Q: A methionine on one of the target's helices lies beside a run of glycine and alanines, and the starting binder reaches across both. The target is a DUF6948 domain-containing protein from Paracoccaceae, or possibly one domain of it.

Target sequence: MGDTAEKNKPVNFADPEWDGRLQIVLIRCYASGVHVGGLVRRDGREVVLANARRLWRWHTGGAGISLSEVSLTGIDRYRSRICAVVPKITLLDALEVIPMSDEAVASVMGAAVYKP

Starting binder: DEFFEDFTEEEREQAFQTFEISLQMAARLSEEKREAIYENFAEQMGPEDREELKRLYLRILERLQ

This is the structural model for those sequences.
């Protein structure tokens, strides 16, 4: 038990704003694609996301490619292409901000990293 | 062409970073969902990386309490 345990942890799980404060959203942009991440702020079409992953290509488990379905039930990870995480991104052309269900978050965040 | 199991050093770092952060974003989800995230990432890794990923996964789970 003993040590101060302050060694530079690679991840700070004790940050309460990180663990439970950011709503996970899916953002559709006019030209900048589709992103899933924690909503830091929104001002008109400007959206700042923490820990964002770009959906380079997305397919649902059903017959469609609906982003509404992605936000509710997630993706088919074998047919979808989800990029590596970026710690923070500012999107300047957001058109849709769609909250993600817990199931959809698990699905998208569980996709392995796509390398084009 | 290349899969995770044939990582360049940069690709390996990106995959481990992405896994760690993805699991953090899913921290409040069920144990079953967190384990699925681990299994999906491990599926595309070679044996040495899978062992390291498992150690990272267990460390993250311990910290989520």
């Amino acid at each position: 038990m003993g040590d101060t345990a302050e060694k530079n942890k690679p991840v700070n799980f004790a940050d309460p704003e990180w663990d439970g404060r950011l709503q996970i959203v899916l953002i559709r942009c006019y030209a900048s694609g589709v992103h899933v991440g924690g909503l830091v702020r929104r001002d008109g079409r400007e959206v700042v996301l923490a820990n964002a992953r770009r959906l380079w290509r997305w397919h649902t488990g059903g017959a469609g490619i609906s982003l509404s379905e992605v936000s509710l039930t997630g993706i088919d990870r074998y047919r979808s292409r989800i990029c590596a995480v970026v710690p923070k991104i500012t999107l300047l052309d957001a058109l849709e901000v769609i909250p993600m269900s817990d199931e959809a978050v698990a699905s998208v965040m569980g996709a392995a990293v796509y390398k084009p | 062409d290349e899969f995770f199991e044939d990582f360049t050093e940069e690709e390996r770092e990106q995959a481990f970073q992405t896994f760690e952060i993805s699991l953090q974003m899913a921290a409040r989800l069920s144990e079953e969902k967190r384990e699925a995230i681990y299994e999906n990432f491990a599926e595309q890794m070679g044996p040495e990386d899978r062992e390291e990923l498992k150690r990272l996964y267990l460390r993250i789970l311990e910290r989520l309490q």

How does the binder sit?

A: It has three helices. The first crosses the target's Val85, Arg53 and that methionine, Met109, while the second lies along the target's Gly110 to Ala112. All structures and outcomes here are computed, and none is measured. Each mutant is compared with the template, the best design up to that point.

Q: What does I21G+K33A do?

A: Predicted affinity rises, and this mutant becomes the template. In helix 1, Ile21 rests against the target's Asn51 and Val85; in helix 2, Lys33 rests against its Ala106. The small replacements only graze the target, but the binder's Gln24 gains a hydrogen bond to target Asn51, and its Leu29 and Ile37 reach target Val105 and Met109. Less bulk may let the helices settle closer, though neither mutation can be credited alone.

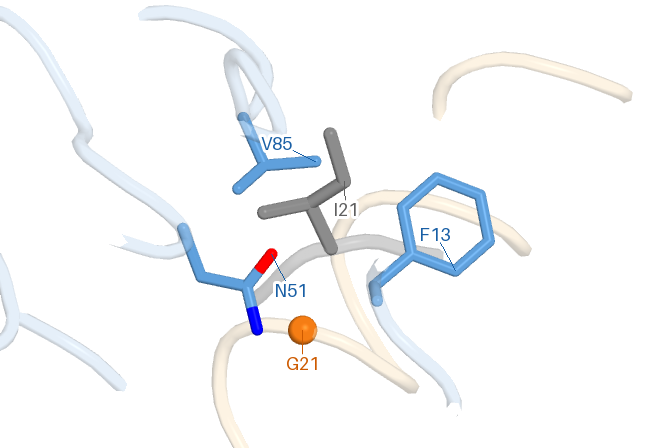
I21G near target Phe13, Asn51 and Val85, with the old side chain in gray, the new in orange and target residues in blue. The close-ups each come from a single predicted structure, whose polar contacts are dashed; a bond that most other predictions lack is treated as absent in the text.

Q: And M25E+N40D?

A: Computed binding goes down sharply, with no reliable placement of the binder. Its Met25, in helix 1, nestles among the target's Trp18, Ile24, Ala50, Asn51 and Met109, a mostly nonpolar patch where burying glutamate should be costly. Asn40, in helix 2, hydrogen-bonds to target Arg77 and the Gly110 backbone, so its replacement may contribute too.

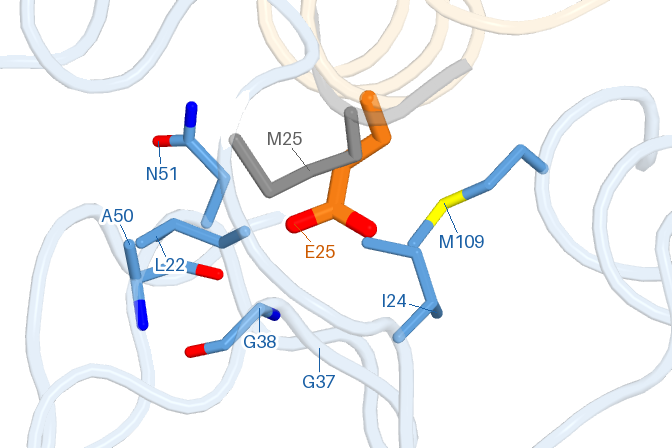
M25E overlaid on the earlier pose, near target Ile24, Ala50, Asn51 and Met109.

Q: How does T18E+E52M fare?

A: It ranks far worse, and its binding mode is uncertain. Thr18, in helix 1, fits against the target's Arg53, Ala84, Val85 and Val113 and hydrogen-bonds to the Val85 backbone. Glutamate may be too long there, despite the nearby positive charge. The binder's Glu52, in helix 3, has no lasting target contact, making position 18 the likelier cause.

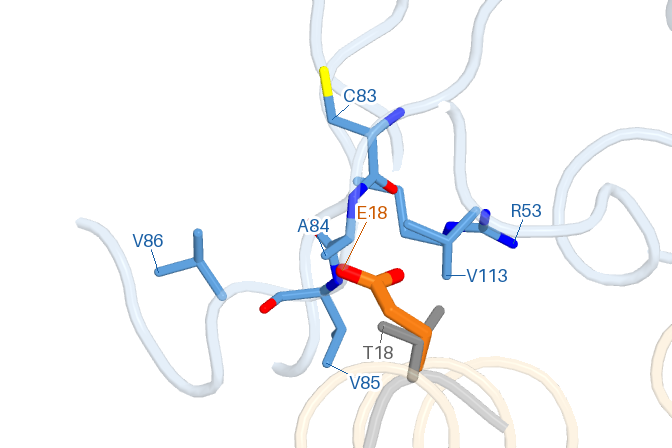
T18E overlaid on the earlier pose, near target Arg53, Ala84, Val85 and Val113.

Q: What about E20K+I37S?

A: The calculation strongly disfavors it. In helix 1, Glu20 lies against target Phe13, which lysine scarcely reaches. In helix 2, Ile37 covers target Met109 and Gly110, whereas serine offers a hydrogen bond to the Met109 backbone. The binder shifts, and its Ser22 loses a hydrogen bond to target Arg53. Lost nonpolar cover is a plausible cause, but the two effects are entangled.

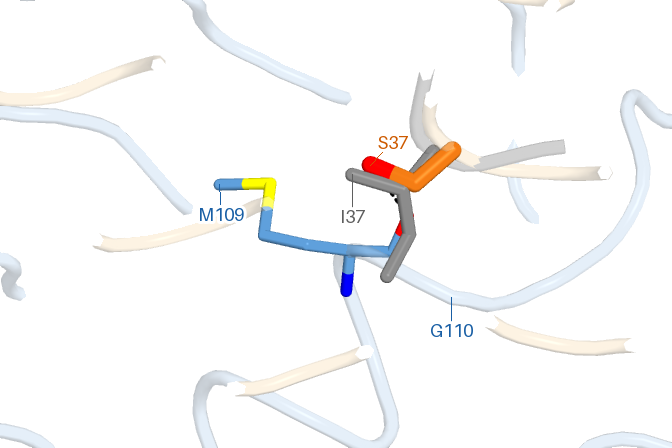
I37S near target Met109 and Gly110, with the old binder overlaid on the new pose.

Q: What happens with F41W?

A: This is expected to be a stronger binder, and it becomes the template, keeping I21G+K33A. Phe41, in helix 2, lies on the target's Ala111 and Ala112. Tryptophan spans Gly110 through Val113 and hydrogen-bonds to the Met109 backbone. Those mostly small target residues appear to leave room for a broad ring, whose NH supplies a donor that phenylalanine lacks. The pose adjusts: binder Phe3 meets target Ala112, and binder Gln24 trades its hydrogen bond to target Asn51 for one to Asn12.

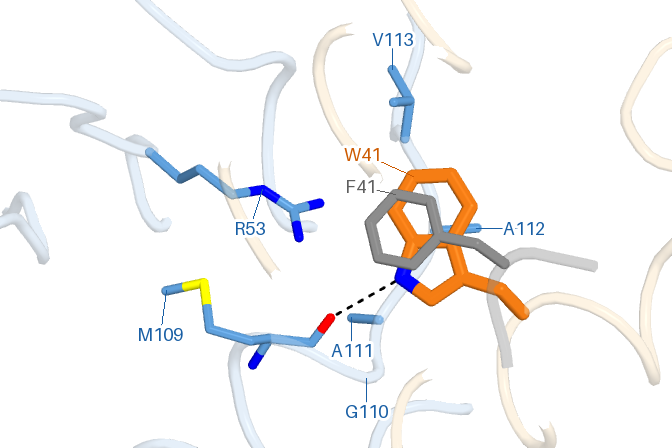
F41W beside target Arg53 and Met109 through Val113.

Q: And T18Q+L64F?

A: Predicted affinity falls steeply. Gln18 keeps threonine's hydrogen bond to the target's Val85 backbone but no longer packs against Arg53. The binder's Asp6, Phe7 and Glu11 also lose contacts with target Lys115. In helix 3, Leu64 just brushes target Asn12 and Ala14, and phenylalanine makes no steady contact. Either mutation could matter.

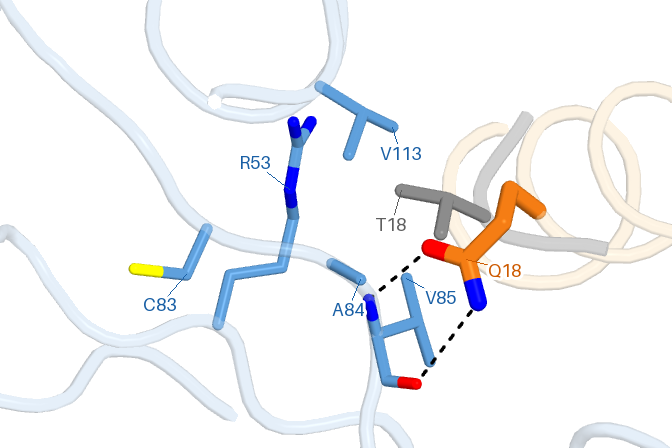
T18Q among target Arg53, Ala84, Val85 and Val113.

Q: What does T18K do by itself?

A: It ranks much worse, and no dependable pose emerges. This isolates the binder's position 18. Lysine probably overfills the space that holds threonine, while bringing a positive charge next to target Arg53.

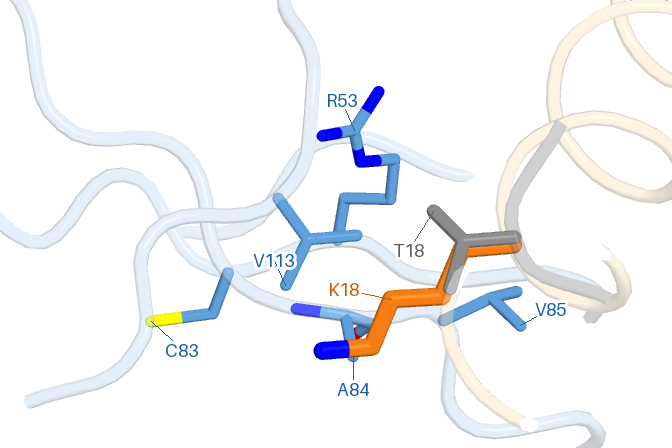
T18K overlaid on the earlier pose, near target Arg53, Ala84, Val85 and Val113.

Q: And T18K+N40G?

A: Computed binding again drops heavily, without a credible pose. Glycine removes the side chain with which binder Asn40 hydrogen-bonds to target Arg77, and it tends to loosen helices. Since T18K alone is so damaging, glycine's share is unknown.

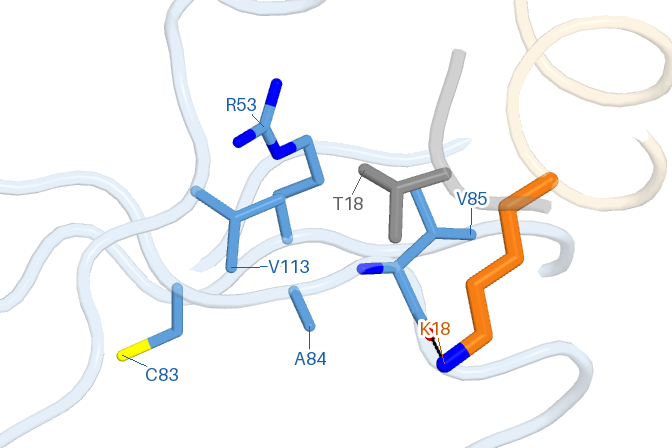
T18K from the double mutant, near target Arg53, Ala84 and Val85.

Q: How about S22I?

A: It is expected to be a much weaker binder. Ser22, in helix 1, touches target Met109 and hydrogen-bonds to Arg53. Isoleucine packs against target Val85 and Met109 but cannot make that bond. The binder moves, and its Glu20 and Gln24 leave target Pro10 and Asn12. This spot seems to suit a small polar group better than added hydrophobic bulk.

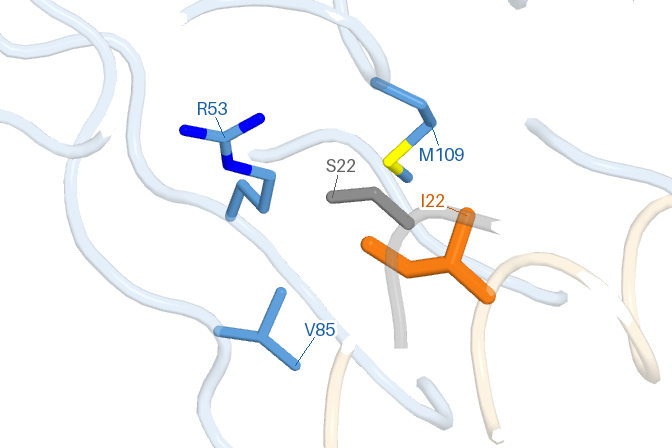
S22I beside target Arg53, Val85 and Met109.

Q: What comes of T18K+Q24L?

A: It is heavily disfavored by the calculation, which cannot place it with confidence. Gln24, in helix 1, hydrogen-bonds to target Asn12 and the Phe13 backbone, something leucine's side chain cannot do. T18K could account for the whole decline, however.

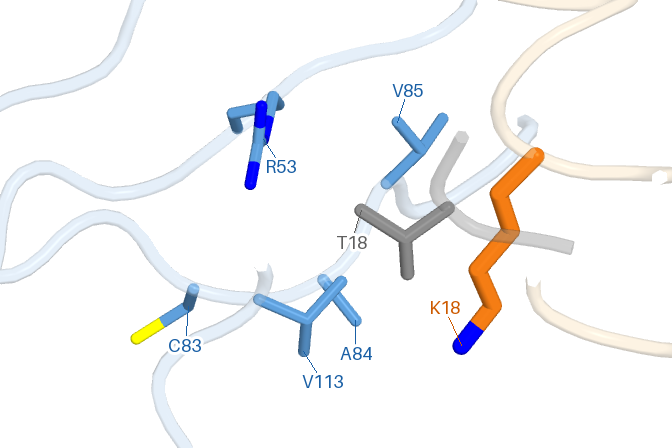
T18K from this pair, with target Arg53, Val85 and Val113.

Q: And G21H?

A: Predicted affinity falls. Where the binder's glycine hardly touches anything, histidine packs against target Val11, Asn51 and Val85 and hydrogen-bonds to Asn51. Yet binder Gln24 loses both its hydrogen bonds, and binder Met25 leaves target Phe13. The ring may hold helix 1 away from the surface.

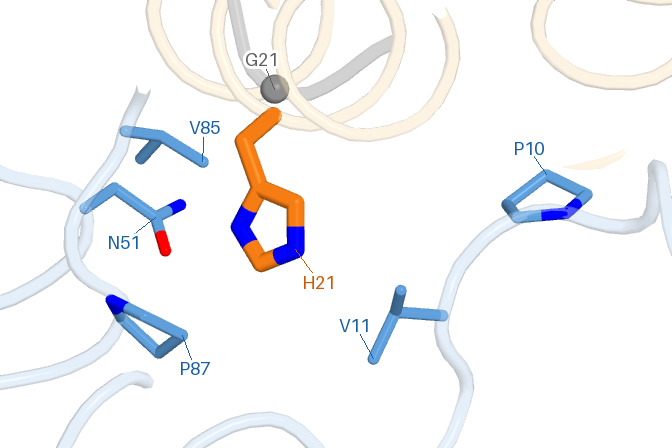
G21H near target Pro10, Val11, Asn51 and Val85.

Q: What does T18W give?

A: Computed binding goes far down, and the pose is unresolved. Tryptophan presumably cannot fit where threonine meets target Arg53, Ala84, Val85 and Val113. With acidic, amide, basic and aromatic replacements all appearing in poorly ranked mutants, excess size is the simplest shared explanation.

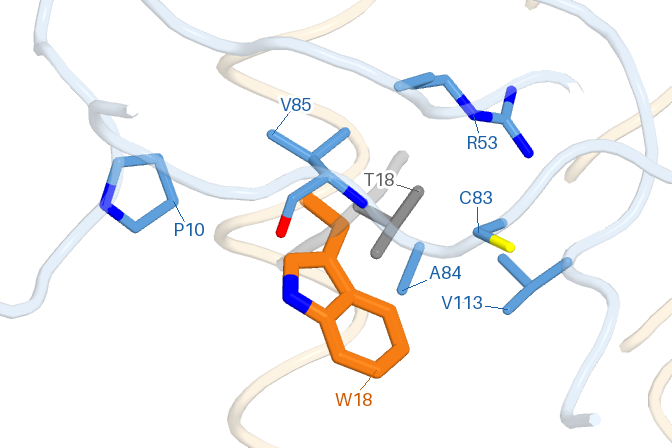
T18W near target Pro10, Arg53, Ala84, Val85 and Val113.

Q: And D1S+L61E?

A: It ranks about the same, so the template stays. Neither the binder's first residue nor position 61, in helix 3, holds a steady target contact before or after. Binder Gln24 loses its two hydrogen bonds and binder Arg28 leaves target Leu22, which suggests that these contacts are dispensable.

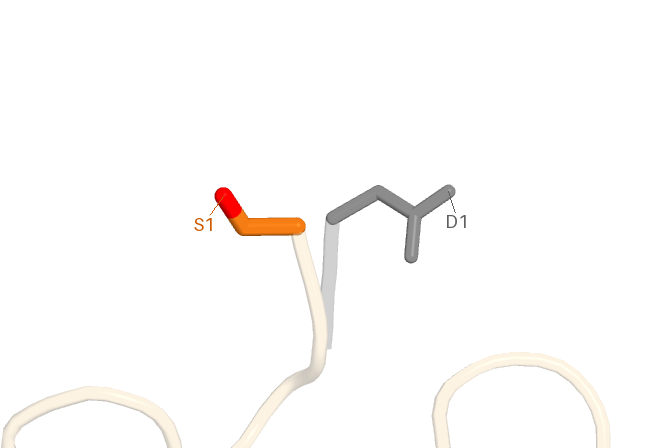
D1S, with no target residue close enough to show.

Q: Where does G21P+A33E land?

A: It ranks far worse, with no trustworthy pose. The binder's Gly21 lies just within reach of target Pro10, Asn51 and Val85, and proline there would add bulk and probably distort helix 1. Glutamate replaces the alanine that skims target Ala106, so it may share the blame.

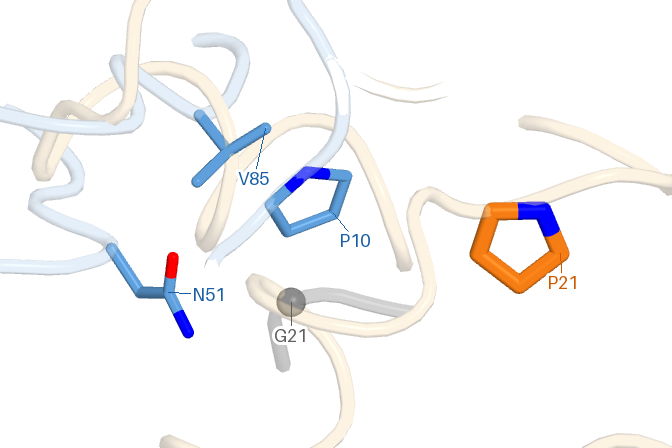
G21P overlaid on the earlier pose, near target Pro10, Asn51 and Val85.

Q: How does R28I turn out?

A: Predicted affinity falls a long way. Arg28, in the loop after helix 1, leans on target Leu22, while isoleucine touches target Arg21 instead. Binder Gln24 loses its hydrogen bonds too. Those same losses are tolerated in D1S+L61E, so the contacts do not explain this drop.

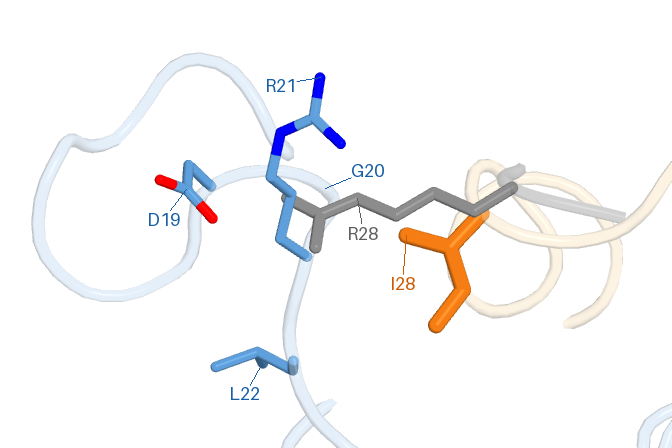
R28I near target Asp19, Gly20, Arg21 and Leu22.

Q: What about L29H?

A: The calculation strongly disfavors it. Leu29, in the same loop, rests on Asp102, Val105 and Ala106 of a target helix. Histidine hydrogen-bonds to Asp102 but gives up the other two, and binder Trp41 loses its packing on target Ala111 and Ala112. The polar bond apparently cannot repay the lost nonpolar fit.

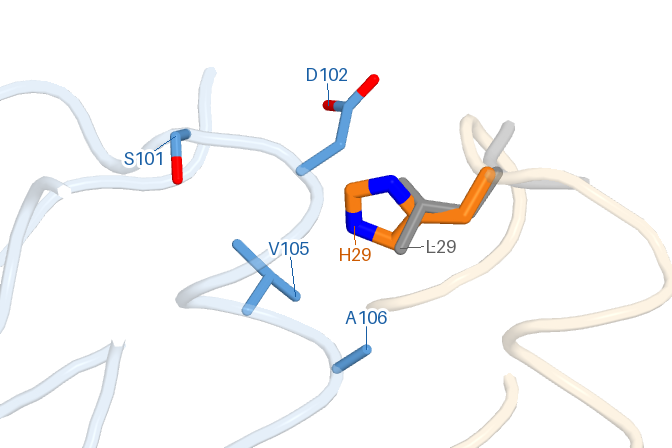
L29H beside target Asp102, Val105 and Ala106.

Q: And N40D alone?

A: Computed binding goes down. Aspartate still touches target Arg77 and Gly110, and a salt bridge to Arg77 replaces asparagine's hydrogen bond. Elsewhere, binder Met25 loses target Val36. The charge may cost more to shield from water than the bridge returns. The decline is milder than with M25E+N40D, hinting that M25E does harm of its own.

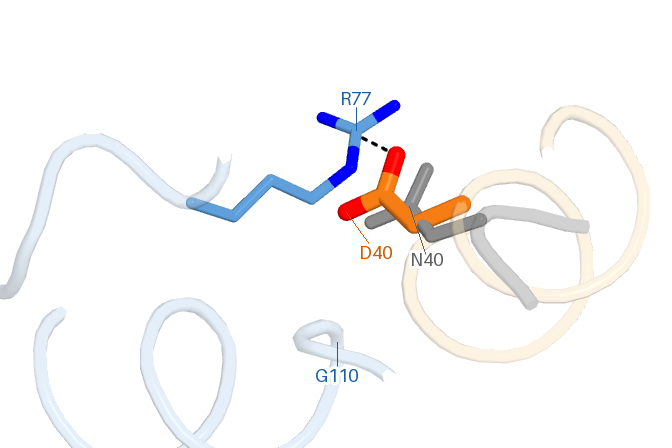
N40D next to target Arg77 and Gly110.

Q: What does F3W+L29Y do?

A: It is expected to be a far weaker binder, and its placement is unreliable. Phe3, in the binder's opening loop, lies on target Ala112 and Val113, and Leu29 on target Asp102, Val105 and Ala106. Either larger ring could crowd its site, though L29H already suggests that position 29 prefers leucine to a polar ring.

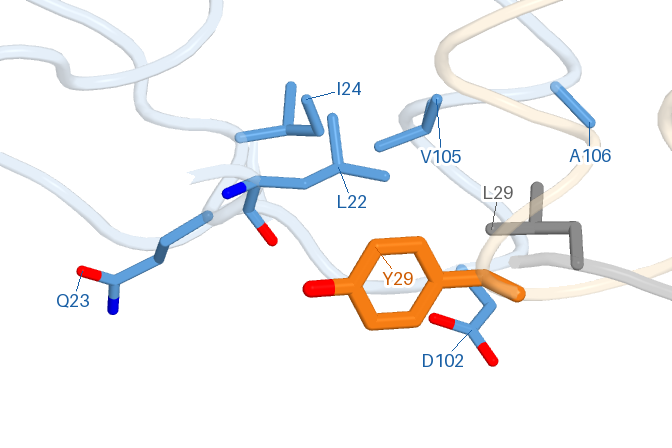
L29Y overlaid on the earlier pose, near target Leu22, Asp102, Val105 and Ala106.

Q: And E43P?

A: It ranks worse. Glu43, in helix 2, forms a salt bridge with target Arg77 and a hydrogen bond to Tyr78. Proline makes neither and may also disturb the helix.

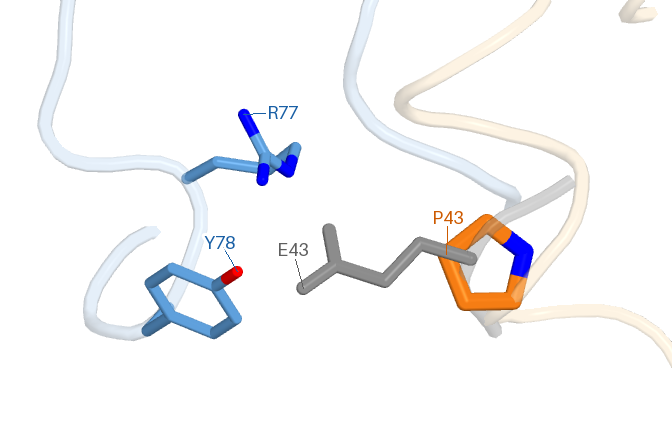
E43P near target Arg77 and Tyr78.

Q: Which design is best overall?

A: The one carrying I21G+K33A+F41W. It ranks far better than the starting binder, and its interface is predicted with confidence.

Final binder: DEFFEDFTEEEREQAFQTFEGSLQMAARLSEEAREAIYENWAEQMGPEDREELKRLYLRILERLQ

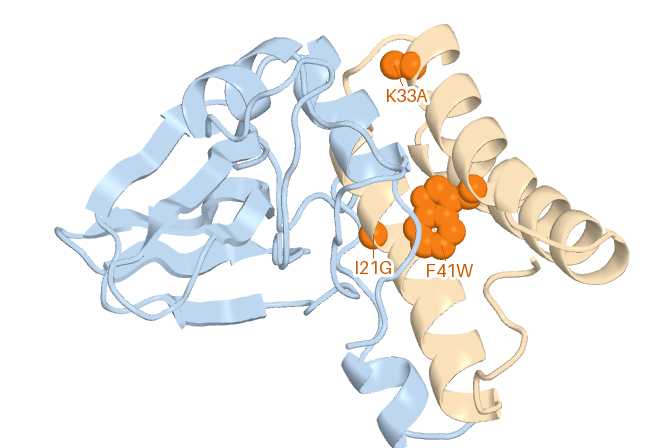
The final complex, with the target in pale blue, the binder in pale orange and the changed side chains as orange spheres.

Q: What does this target want from a binder?

A: The predictions favor small side chains on the binder's first helix: threonine at 18 against target Val85, glycine at 21, and serine at 22 to bond with target Arg53. They favor nonpolar packing from binder Met25, Leu29 and Ile37 around the target helix bearing Met109, although the evidence for 25 and 37 comes from double mutants. Tryptophan at 41 is preferred for covering target Gly110 to Val113 and bonding to the Met109 backbone. Near target Arg77, neutral asparagine at 40 and glutamate at 43 are favored, and arginine at 28 is worth keeping, for unclear reasons.

The calculation disfavors added bulk at binder positions 18, 21 and 22, polar or charged groups in the nonpolar patches, and proline within the contacting helices. A new hydrogen bond or salt bridge does not by itself raise predicted affinity, especially when it displaces existing packing.